Interface edits in a minibinder designed against the bacterial ribonuclease P protein component

Target, the protein component of bacterial ribonuclease P: MASAPARRRLAVCASCSAAAPRGGSGCQPDFSPVTIGRLKKRADFLRLSRSRVRTAAKGLVLQAAPMPAAPTPLDERGRPDMRVGFTASKKVGNAVRRNRAKRRLRALAADVLRQRAEPGHDYVLIARAATVERDYATLADDLRFSLKRIGLLRQGADA

Starting binder, a 78-residue minibinder: NELEELLKEYPEMEAILEVVKMLSEEDQQKAVDQGRKIYNGEEDEDIFLTFQQIMGFARNGDYDTAKELLLEFIPDDQ

The predicted pose of the binder on its target:
Amino acid sequence: MASAPARRRLAVCASCSAAAPRGGSGCQPDFSPVTIGRLKKRADFLRLSRSRVRTAAKGLVLQAAPMPAAPTPLDERGRPDMRVGFTASKKVGNAVRRNRAKRRLRALAADVLRQRAEPGHDYVLIARAATVERDYATLADDLRFSLKRIGLLRQGADA
Amino acid sequence: NELEELLKEYPEMEAILEVVKMLSEEDQQKAVDQGRKIYNGEEDEDIFLTFQQIMGFARNGDYDTAKELLLEFIPDDQ
């Protein structure tokens, strides 16, 4: 009865019981070596608007697409692991309030996308009326849930 | 009418047209006026890009989400 392959593969699978990856030194949640670039060009936003990968939550709208093989804004030197862009609906308010909402979404992106979003993708976050006043932890839940719904929430990193 | 003329210029708006028809007559007029401003270049980039995202939901057939976002998008001047 040859159980040796199952035992060695089971040992690798035994780390799937969520004990080793989170307790391991390399899985510390303090810093993922993920770099996040910024989407600025209209063409990049239009390309994402044609992607079918999108969802809406109360506090934000999330859209995603694979990053192009050569995402070269003229001034970028390194290729980021992902990029993020931001827009705001008119219901958020005047330009001052829309900028405040975008600042909240930038902070949210830095906190959540870096840890939980699948690399190799471009993302757009759209502010909604609730973005300005919604509790920050609840906004983070909106984003994580949105990533899960579109299939781009990294598995096992924080579970 | 004005919506049909916009569609002749911008056929890609056809999916959002069905969503616009789900609105009240007042909100339909607001949506037409907003669309005209966007295509006349009278709105900033943020507004233009937000509209493109709303049309994305309509293209996916998610008319409920598109309607909700469109109602947030059009002006609420009273």

The site on the target combined basic residues, including Arg42, Arg54, Lys90, Lys91, Arg98, Lys102 and Arg128, with the nonpolar Phe45, Leu46, Val61 and Ile126. The binder met it mainly through helices 4 and 5 and the acidic loop preceding helix 4. All structures and changes in binding were computed, and none was measured. Each variant was made from, and compared with, the parent sequence, meaning the best design up to that point.

In p.Glu45Ile/p.Asp46Gly/p.Leu49Gln/p.Glu72His, the replaced acids had formed salt bridges with target Arg42, Lys102 and Arg128, respectively, and the leucine had rested on target Phe45 and Thr87. Predicted binding was sharply down against the parent sequence. The binder could not be placed reliably. Lost charge pairing was a plausible cause, although the edits could not be judged separately.

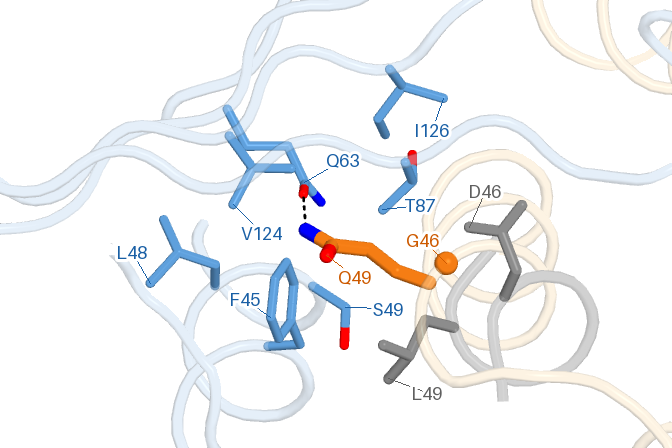
Binder edits p.Leu49Gln/p.Asp46Gly, with old side chains gray, new ones orange and target residues, including Phe45 and Thr87, blue. In every panel, a dashed line is a polar contact in that particular model; the text follows the consensus of the predictions, so the two can differ.

The edit p.Leu49Glu put an acid in place of the leucine lying against target Phe45 and Thr87. In this variant, the binder's modelled hold on the target was much weaker. Glutamate still touched both residues, so the contacts did not explain the loss.

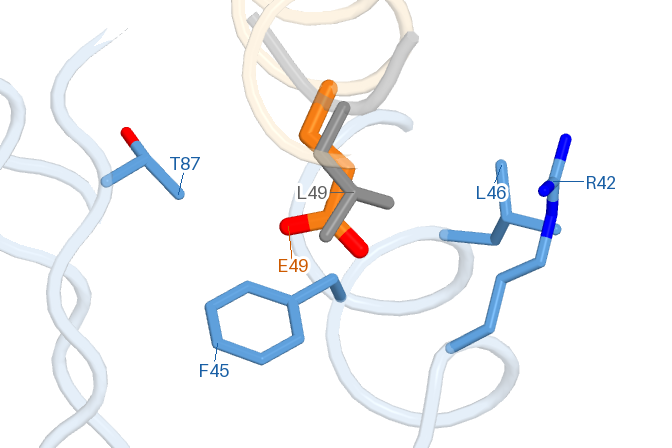
Binder edit p.Leu49Glu with target Arg42, Phe45, Leu46 and Thr87.

With p.Leu49Val, the same leucine on target Phe45 and Thr87 became a shorter nonpolar residue. After the edit, the binder was predicted to bind about as before, and the parent sequence was kept. Valine retained both partners and apparently sufficed to cover them. Elsewhere, binder Gln53 settled against target Gln63, and binder Asp44 lost its salt bridge to target Arg98.

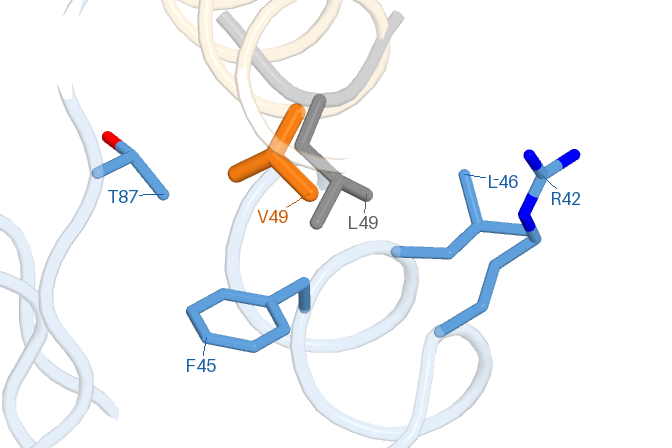
Binder edit p.Leu49Val with target Arg42, Phe45, Leu46 and Thr87.

The variant p.Gln53Asp/p.Phe57Ile/p.Glu68Asp/p.Leu69Tyr altered both interface helices. The glutamine had contacted target Ser49, Gln63 and Ile126, and the phenylalanine target Arg54, Thr55 and Val61. The glutamate and leucine had both met target Arg128, with the leucine also on Val61. The predicted direction of binding was steeply downward. No dependable pose emerged, possibly because packing was disturbed on both helices at once.

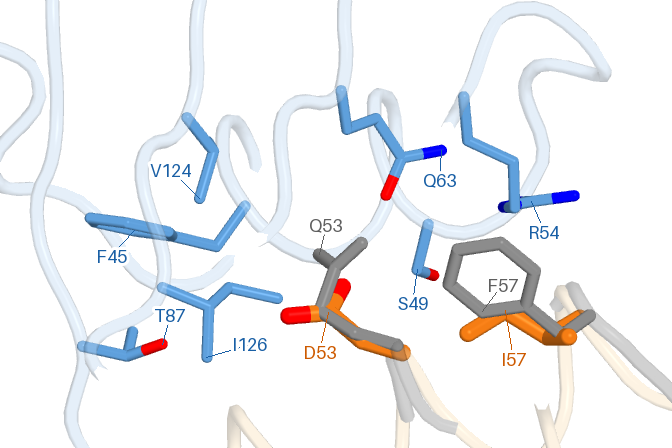
Binder edits p.Gln53Asp/p.Phe57Ile, overlaid on the parent pose, with target Ser49, Arg54, Gln63 and Ile126.

The edit p.Glu72Thr removed a glutamate that had leaned on target Lys91 and paired with target Arg128. In short, much worse binding was expected. The binding mode became uncertain, suggesting that helix 5 depended on a long acidic side chain here. Threonine has neither the charge nor the reach of glutamate.

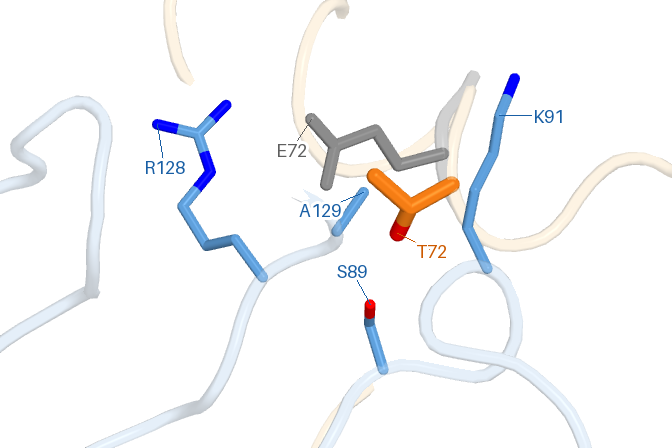
Binder edit p.Glu72Thr with target Ser89, Lys91, Arg128 and Ala129.

In p.Glu45His/p.Phe57Ser/p.Phe73Leu/p.Asp76Ile, binder Glu45 had paired with target Arg42, and binder Phe57 had covered target Arg54, Thr55 and Val61. Binder Phe73 and Asp76 had only grazed target Lys90 and Lys91, respectively. Computed binding fell far below that of the parent sequence, and the complex was poorly defined. Serine cannot cover a strand as an aromatic ring does, which may have contributed.

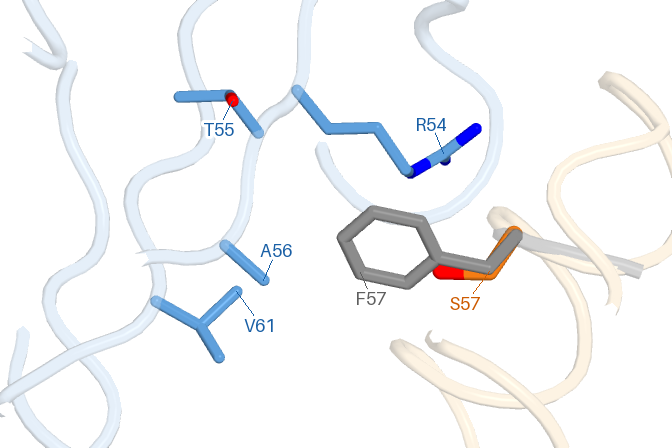
Binder edit p.Phe57Ser, overlaid on the parent pose, with target Arg54, Thr55, Ala56 and Val61.

The variant p.Asp46Pro/p.Phe57Tyr/p.Glu68Phe/p.Leu69Ile replaced the aspartate that had engaged target Thr87, Ala88 and Lys102, the ring over target Arg54, Thr55 and Val61, and two neighbours of target Arg128. Its predicted hold on the target was far weaker. No trustworthy contacts could be assigned. Removing acids from a basic site may have been costly, but no individual edit could be blamed.

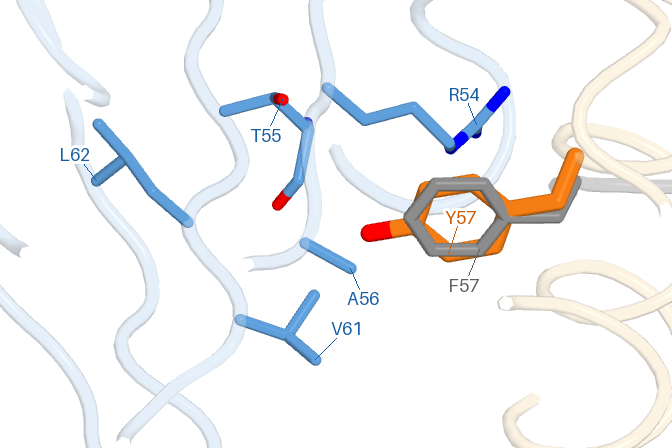
Binder edit p.Phe57Tyr, overlaid on the parent pose, with target Arg54, Thr55, Ala56 and Val61.

The edit p.Glu68Trp exchanged a salt bridge partner of target Arg128 for a large aromatic residue. Afterwards, the binder was predicted to bind more loosely. Tryptophan only brushed the arginine, while binder Gln53 gained packing against target Gln63. The ring apparently did not make up for the lost charge pair.

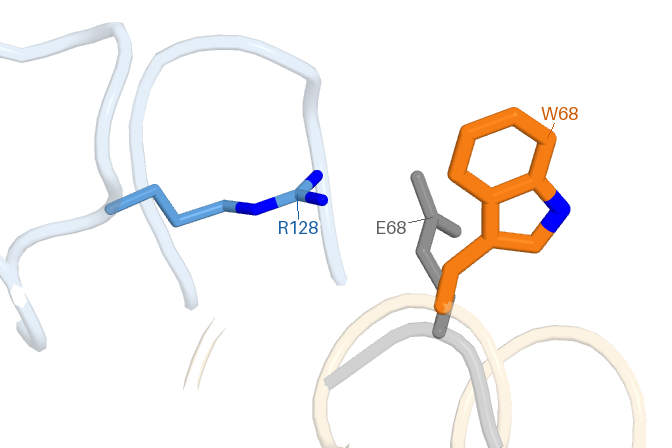
Binder edit p.Glu68Trp with target Arg128.

In p.Leu23Met/p.Ile47Glu/p.Phe48Trp/p.Leu49Glu, binder Leu23 had occupied a loop without lasting target contact. On helix 4, the isoleucine had touched target Lys90, the phenylalanine target Arg42 and Leu46, and the leucine target Phe45 and Thr87. Predicted binding moved upward, and this variant became the parent sequence.

Binder Glu47 lay against target Ser89 and Lys90 and hydrogen-bonded to the latter's backbone. Binder Trp48 and Glu49 kept their predecessors' partners, and Met23 still had no steady contact. Binder Gln53, Glu72 and Phe73 gained packing against target Gln63, Ala129 and Ser89, respectively. The added hydrogen bond and larger ring may have helped, but neither was isolated. Because p.Leu49Glu alone had been strongly unfavorable, its effect appeared to depend on the accompanying edits.

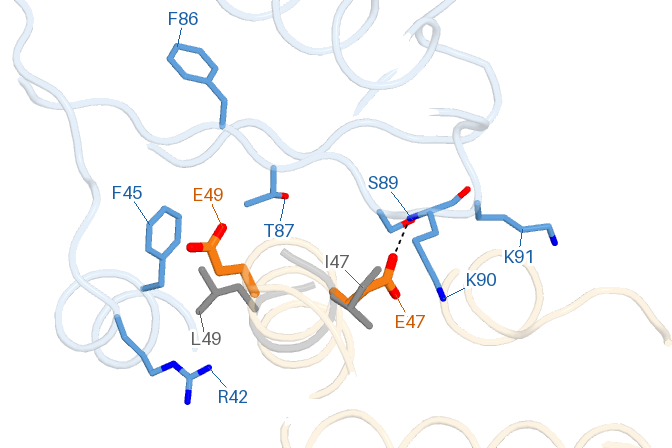
Binder edits p.Leu49Glu/p.Ile47Glu with target Phe45, Thr87, Ser89 and Lys90.

The edit p.Phe73Leu replaced the helix 5 ring that now rested on target Ser89. The prediction, in brief, was worse binding. Leucine scarcely reached the serine, and packing was lost between binder Gln53 and target Ser49 and between binder Glu72 and target Ala129. Although binder Asp46 and Glu49 gained contacts with target Thr87, the smaller side chain probably seated helix 5 less well.

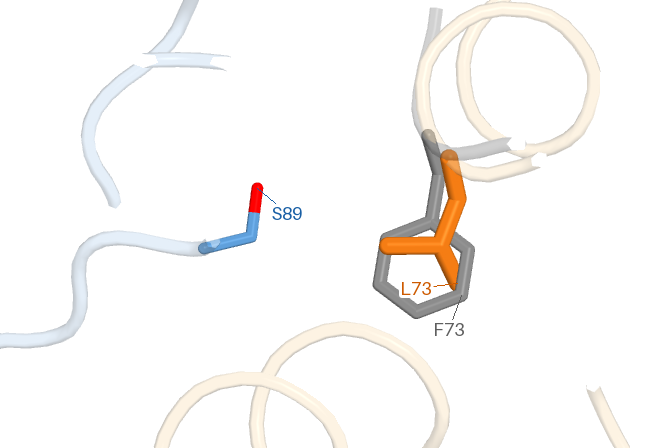
Binder edit p.Phe73Leu with target Ser89.

In p.Asp46Gln/p.Trp48Glu/p.Asn60Asp/p.Leu69Asp, the aspartate had bridged target Arg98 and Lys102, and the tryptophan had covered target Arg42 and Leu46. The asparagine had engaged target Arg52, and the leucine target Val61 and Arg128. Modelled binding was far down against the parent sequence.

Binder Gln46 hydrogen-bonded to target Ala88 and Lys102. The new acids all formed salt bridges: Glu48 with target Arg42, Asp60 with target Arg54, and Asp69 with target Lys91 and Arg128. However, binder Asp44 and Glu45 lost theirs, and binder Arg59 approached the like charge of target Arg54. New charge pairs seemingly could not replace the lost packing and pairing.

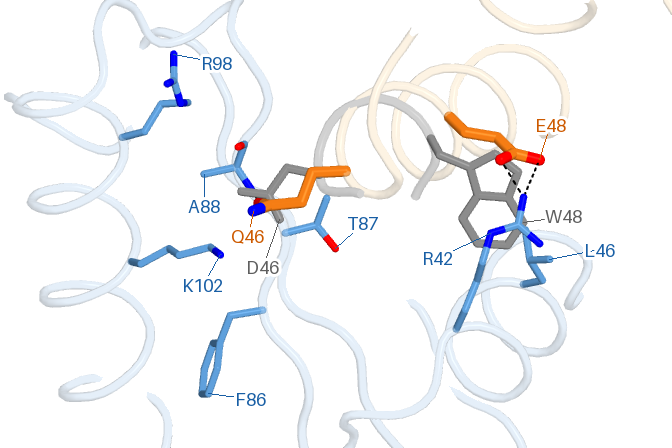
Binder edits p.Asp46Gln/p.Trp48Glu with target Arg42, Leu46, Ala88, Arg98 and Lys102.

Before p.Glu49Ile/p.Gly56Asp/p.Asn60Tyr/p.Ile74Asp, the glutamate had touched target Phe45 and Thr87, and the glycine backbone had hydrogen-bonded to target Arg54. The asparagine had met target Arg52, and the isoleucine had skimmed target Lys91. This variant's computed hold on the target was much weaker. Its placement was unresolved, so crowding from a side chain at binder position 56 remained only one possible explanation.

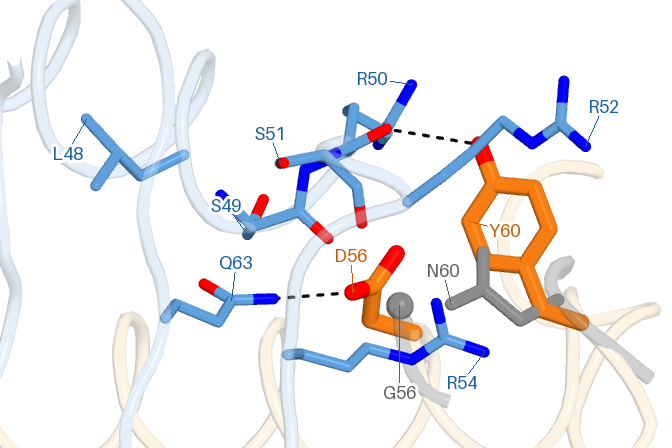
Binder edits p.Asn60Tyr/p.Gly56Asp with target Arg50, Ser51, Arg52 and Arg54.

The edit p.Asn60Trp enlarged a residue that had lain against target Arg52 and hydrogen-bonded to its backbone. After it, the binder was expected to bind much as before, and the edit was not retained. Tryptophan covered target Ser51 and Arg52 and hydrogen-bonded to the backbone of target Arg50. These gains may have been offset by lost backbone hydrogen bonds from binder Gly56 and Glu72 to target Arg54 and Lys91.

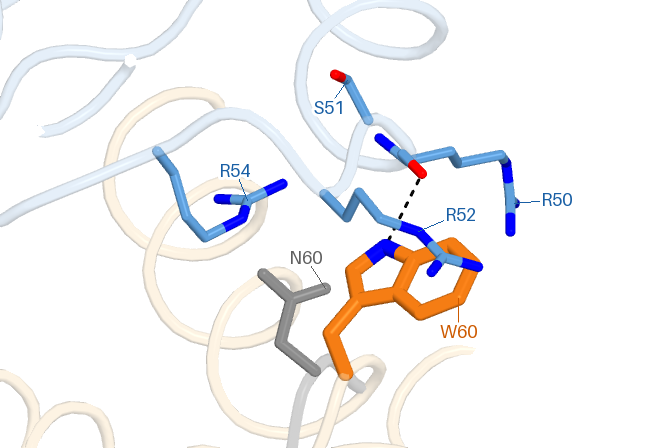
Binder edit p.Asn60Trp with target Arg50, Ser51, Arg52 and Arg54.

With p.Phe57Leu, an aliphatic side chain replaced the ring spanning target Arg54, Thr55, Ala56 and Val61. Predicted binding went sharply downward, and no reliable complex was obtained. Hydrophobicity alone thus appeared insufficient, and the broad, flat ring probably suited these strands. This agreed with the earlier combined variants that had replaced it.

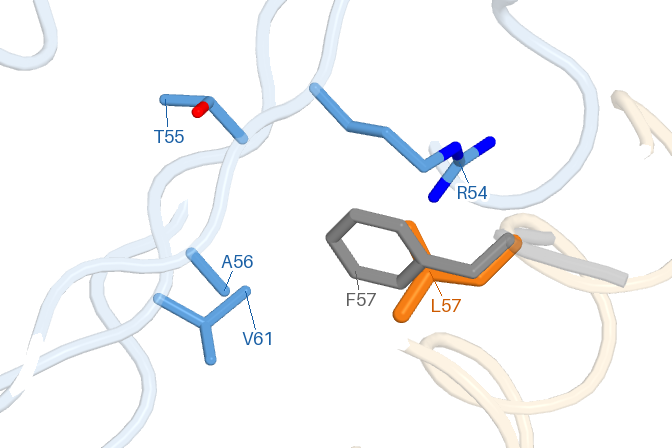
Binder edit p.Phe57Leu, overlaid on the parent pose, with target Arg54, Thr55, Ala56 and Val61.

The edit p.Glu49Val removed the charge from the residue facing target Phe45 and Thr87. In short, essentially no change in binding was predicted, and the parent sequence stood. Valine kept both contacts, and binder Asp46 gained packing against target Thr87. The acid therefore seemed dispensable in this background.

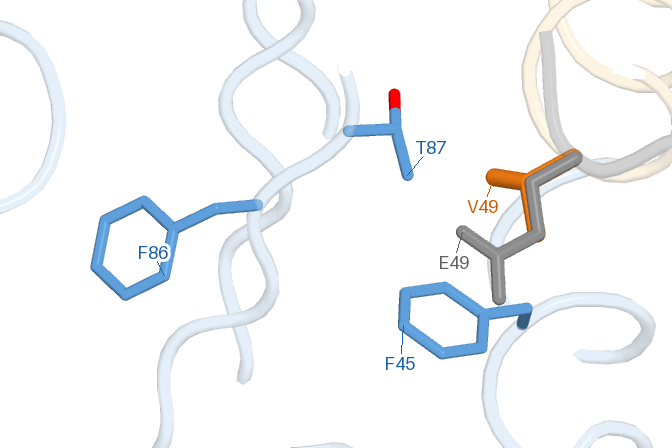
Binder edit p.Glu49Val with target Phe45, Phe86 and Thr87.

The edit p.Gln53Ala shortened a helix 4 residue that had touched target Ser49, Gln63 and Ile126 and hydrogen-bonded to target Arg54. Predicted binding was up against the parent sequence, and the edit was carried forward. Alanine made only a backbone hydrogen bond to target Arg54, while binder Asp46 gained packing and binder Glu49 a hydrogen bond with target Thr87. Binder Gly56, Arg59 and Glu72 lost hydrogen bonds. The contacts did not readily explain the gain, although a small, helix-favoring residue may have let helix 4 sit more comfortably.

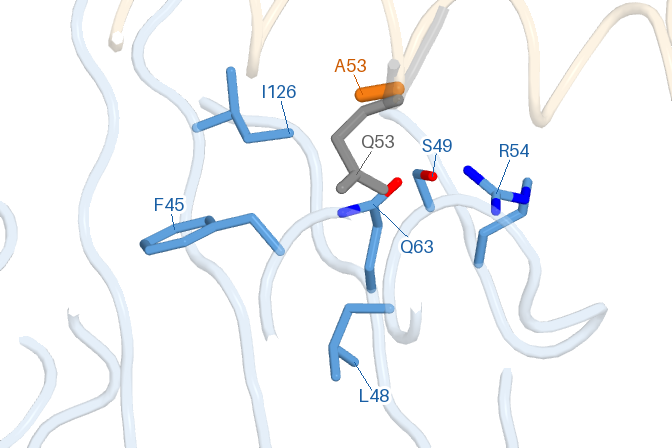
Binder edit p.Gln53Ala with target Ser49, Arg54, Gln63 and Ile126.

In p.Thr50Asn/p.Ala53Leu/p.Glu72Leu/p.Phe73Val, the threonine and phenylalanine had rested on target Ser89, the alanine backbone had met target Arg54, and the glutamate had engaged target Arg128 and Ala129. The binder's modelled hold was far weaker, and its position was uncertain. The loss was consistent with the single edits at binder positions 72 and 73, although the other edits could also have contributed.

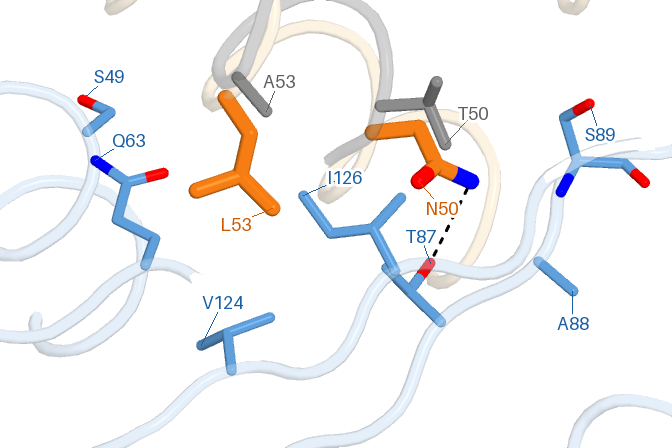
Binder edits p.Ala53Leu/p.Thr50Asn with target Gln63, Thr87, Ser89 and Ile126.

The edit p.Glu49Arg reversed the charge of a residue that had touched target Phe45 and Thr87 and hydrogen-bonded to the latter. Afterwards, the binder was predicted to bind about as before, so glutamate was kept. Arginine preserved the packing and hydrogen-bonded to the backbone of target Phe86, but lay near the positive target Lys102. Binder Asp46 gained a hydrogen bond, while binder Ala53 and Asn60 lost theirs, so gains and losses may have cancelled.

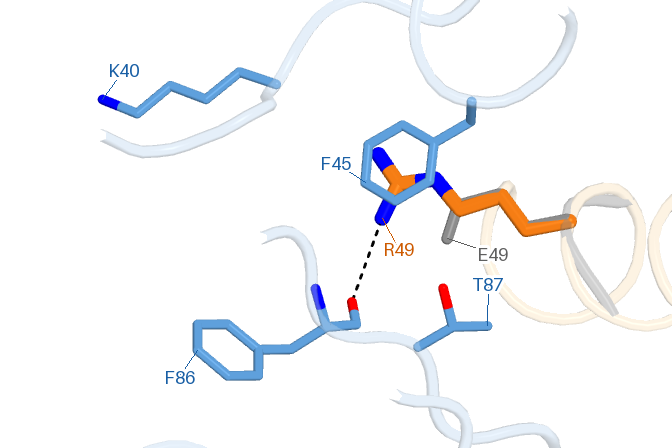
Binder edit p.Glu49Arg with target Lys40, Phe45, Phe86 and Thr87.

The best design overall carried p.Leu23Met/p.Ile47Glu/p.Phe48Trp/p.Leu49Glu/p.Gln53Ala. It had a confidently modelled interface and was predicted to bind far better than the starting binder.

Final sequence: NELEELLKEYPEMEAILEVVKMMSEEDQQKAVDQGRKIYNGEEDEDEWETFQAIMGFARNGDYDTAKELLLEFIPDDQ

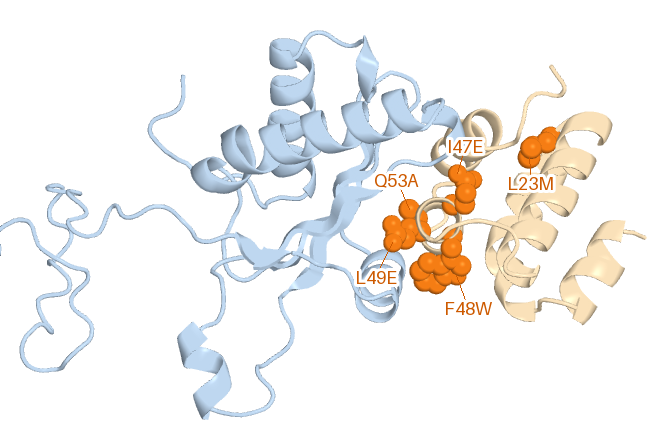
The whole final complex, with the target pale blue, the binder pale orange and side chains differing from the start shown as orange spheres.

Overall, the predictions favored a binder that combined well-placed acids with aromatic packing. Single edits supported binder Phe57 over the target strands bearing Arg54 and Val61, binder Phe73 against target Ser89, binder Glu68 and Glu72 beside target Arg128, and a small alanine at binder position 53. Less direct evidence, from contacts and combined edits, supported acids at binder positions 43 to 47 facing target Arg42, Lys90, Arg98 and Lys102, an aromatic residue at 48 and a leucine at 69.

Binder position 60 accepted asparagine or tryptophan. Binder position 49 accepted glutamate, valine or arginine in the improved backgrounds, although glutamate alone was costly in the starting one. The predictions argued against replacing binder Phe57 or Phe73 with smaller side chains, removing either acid facing target Arg128, or trading established packing for extra negative charge simply because the target was basic.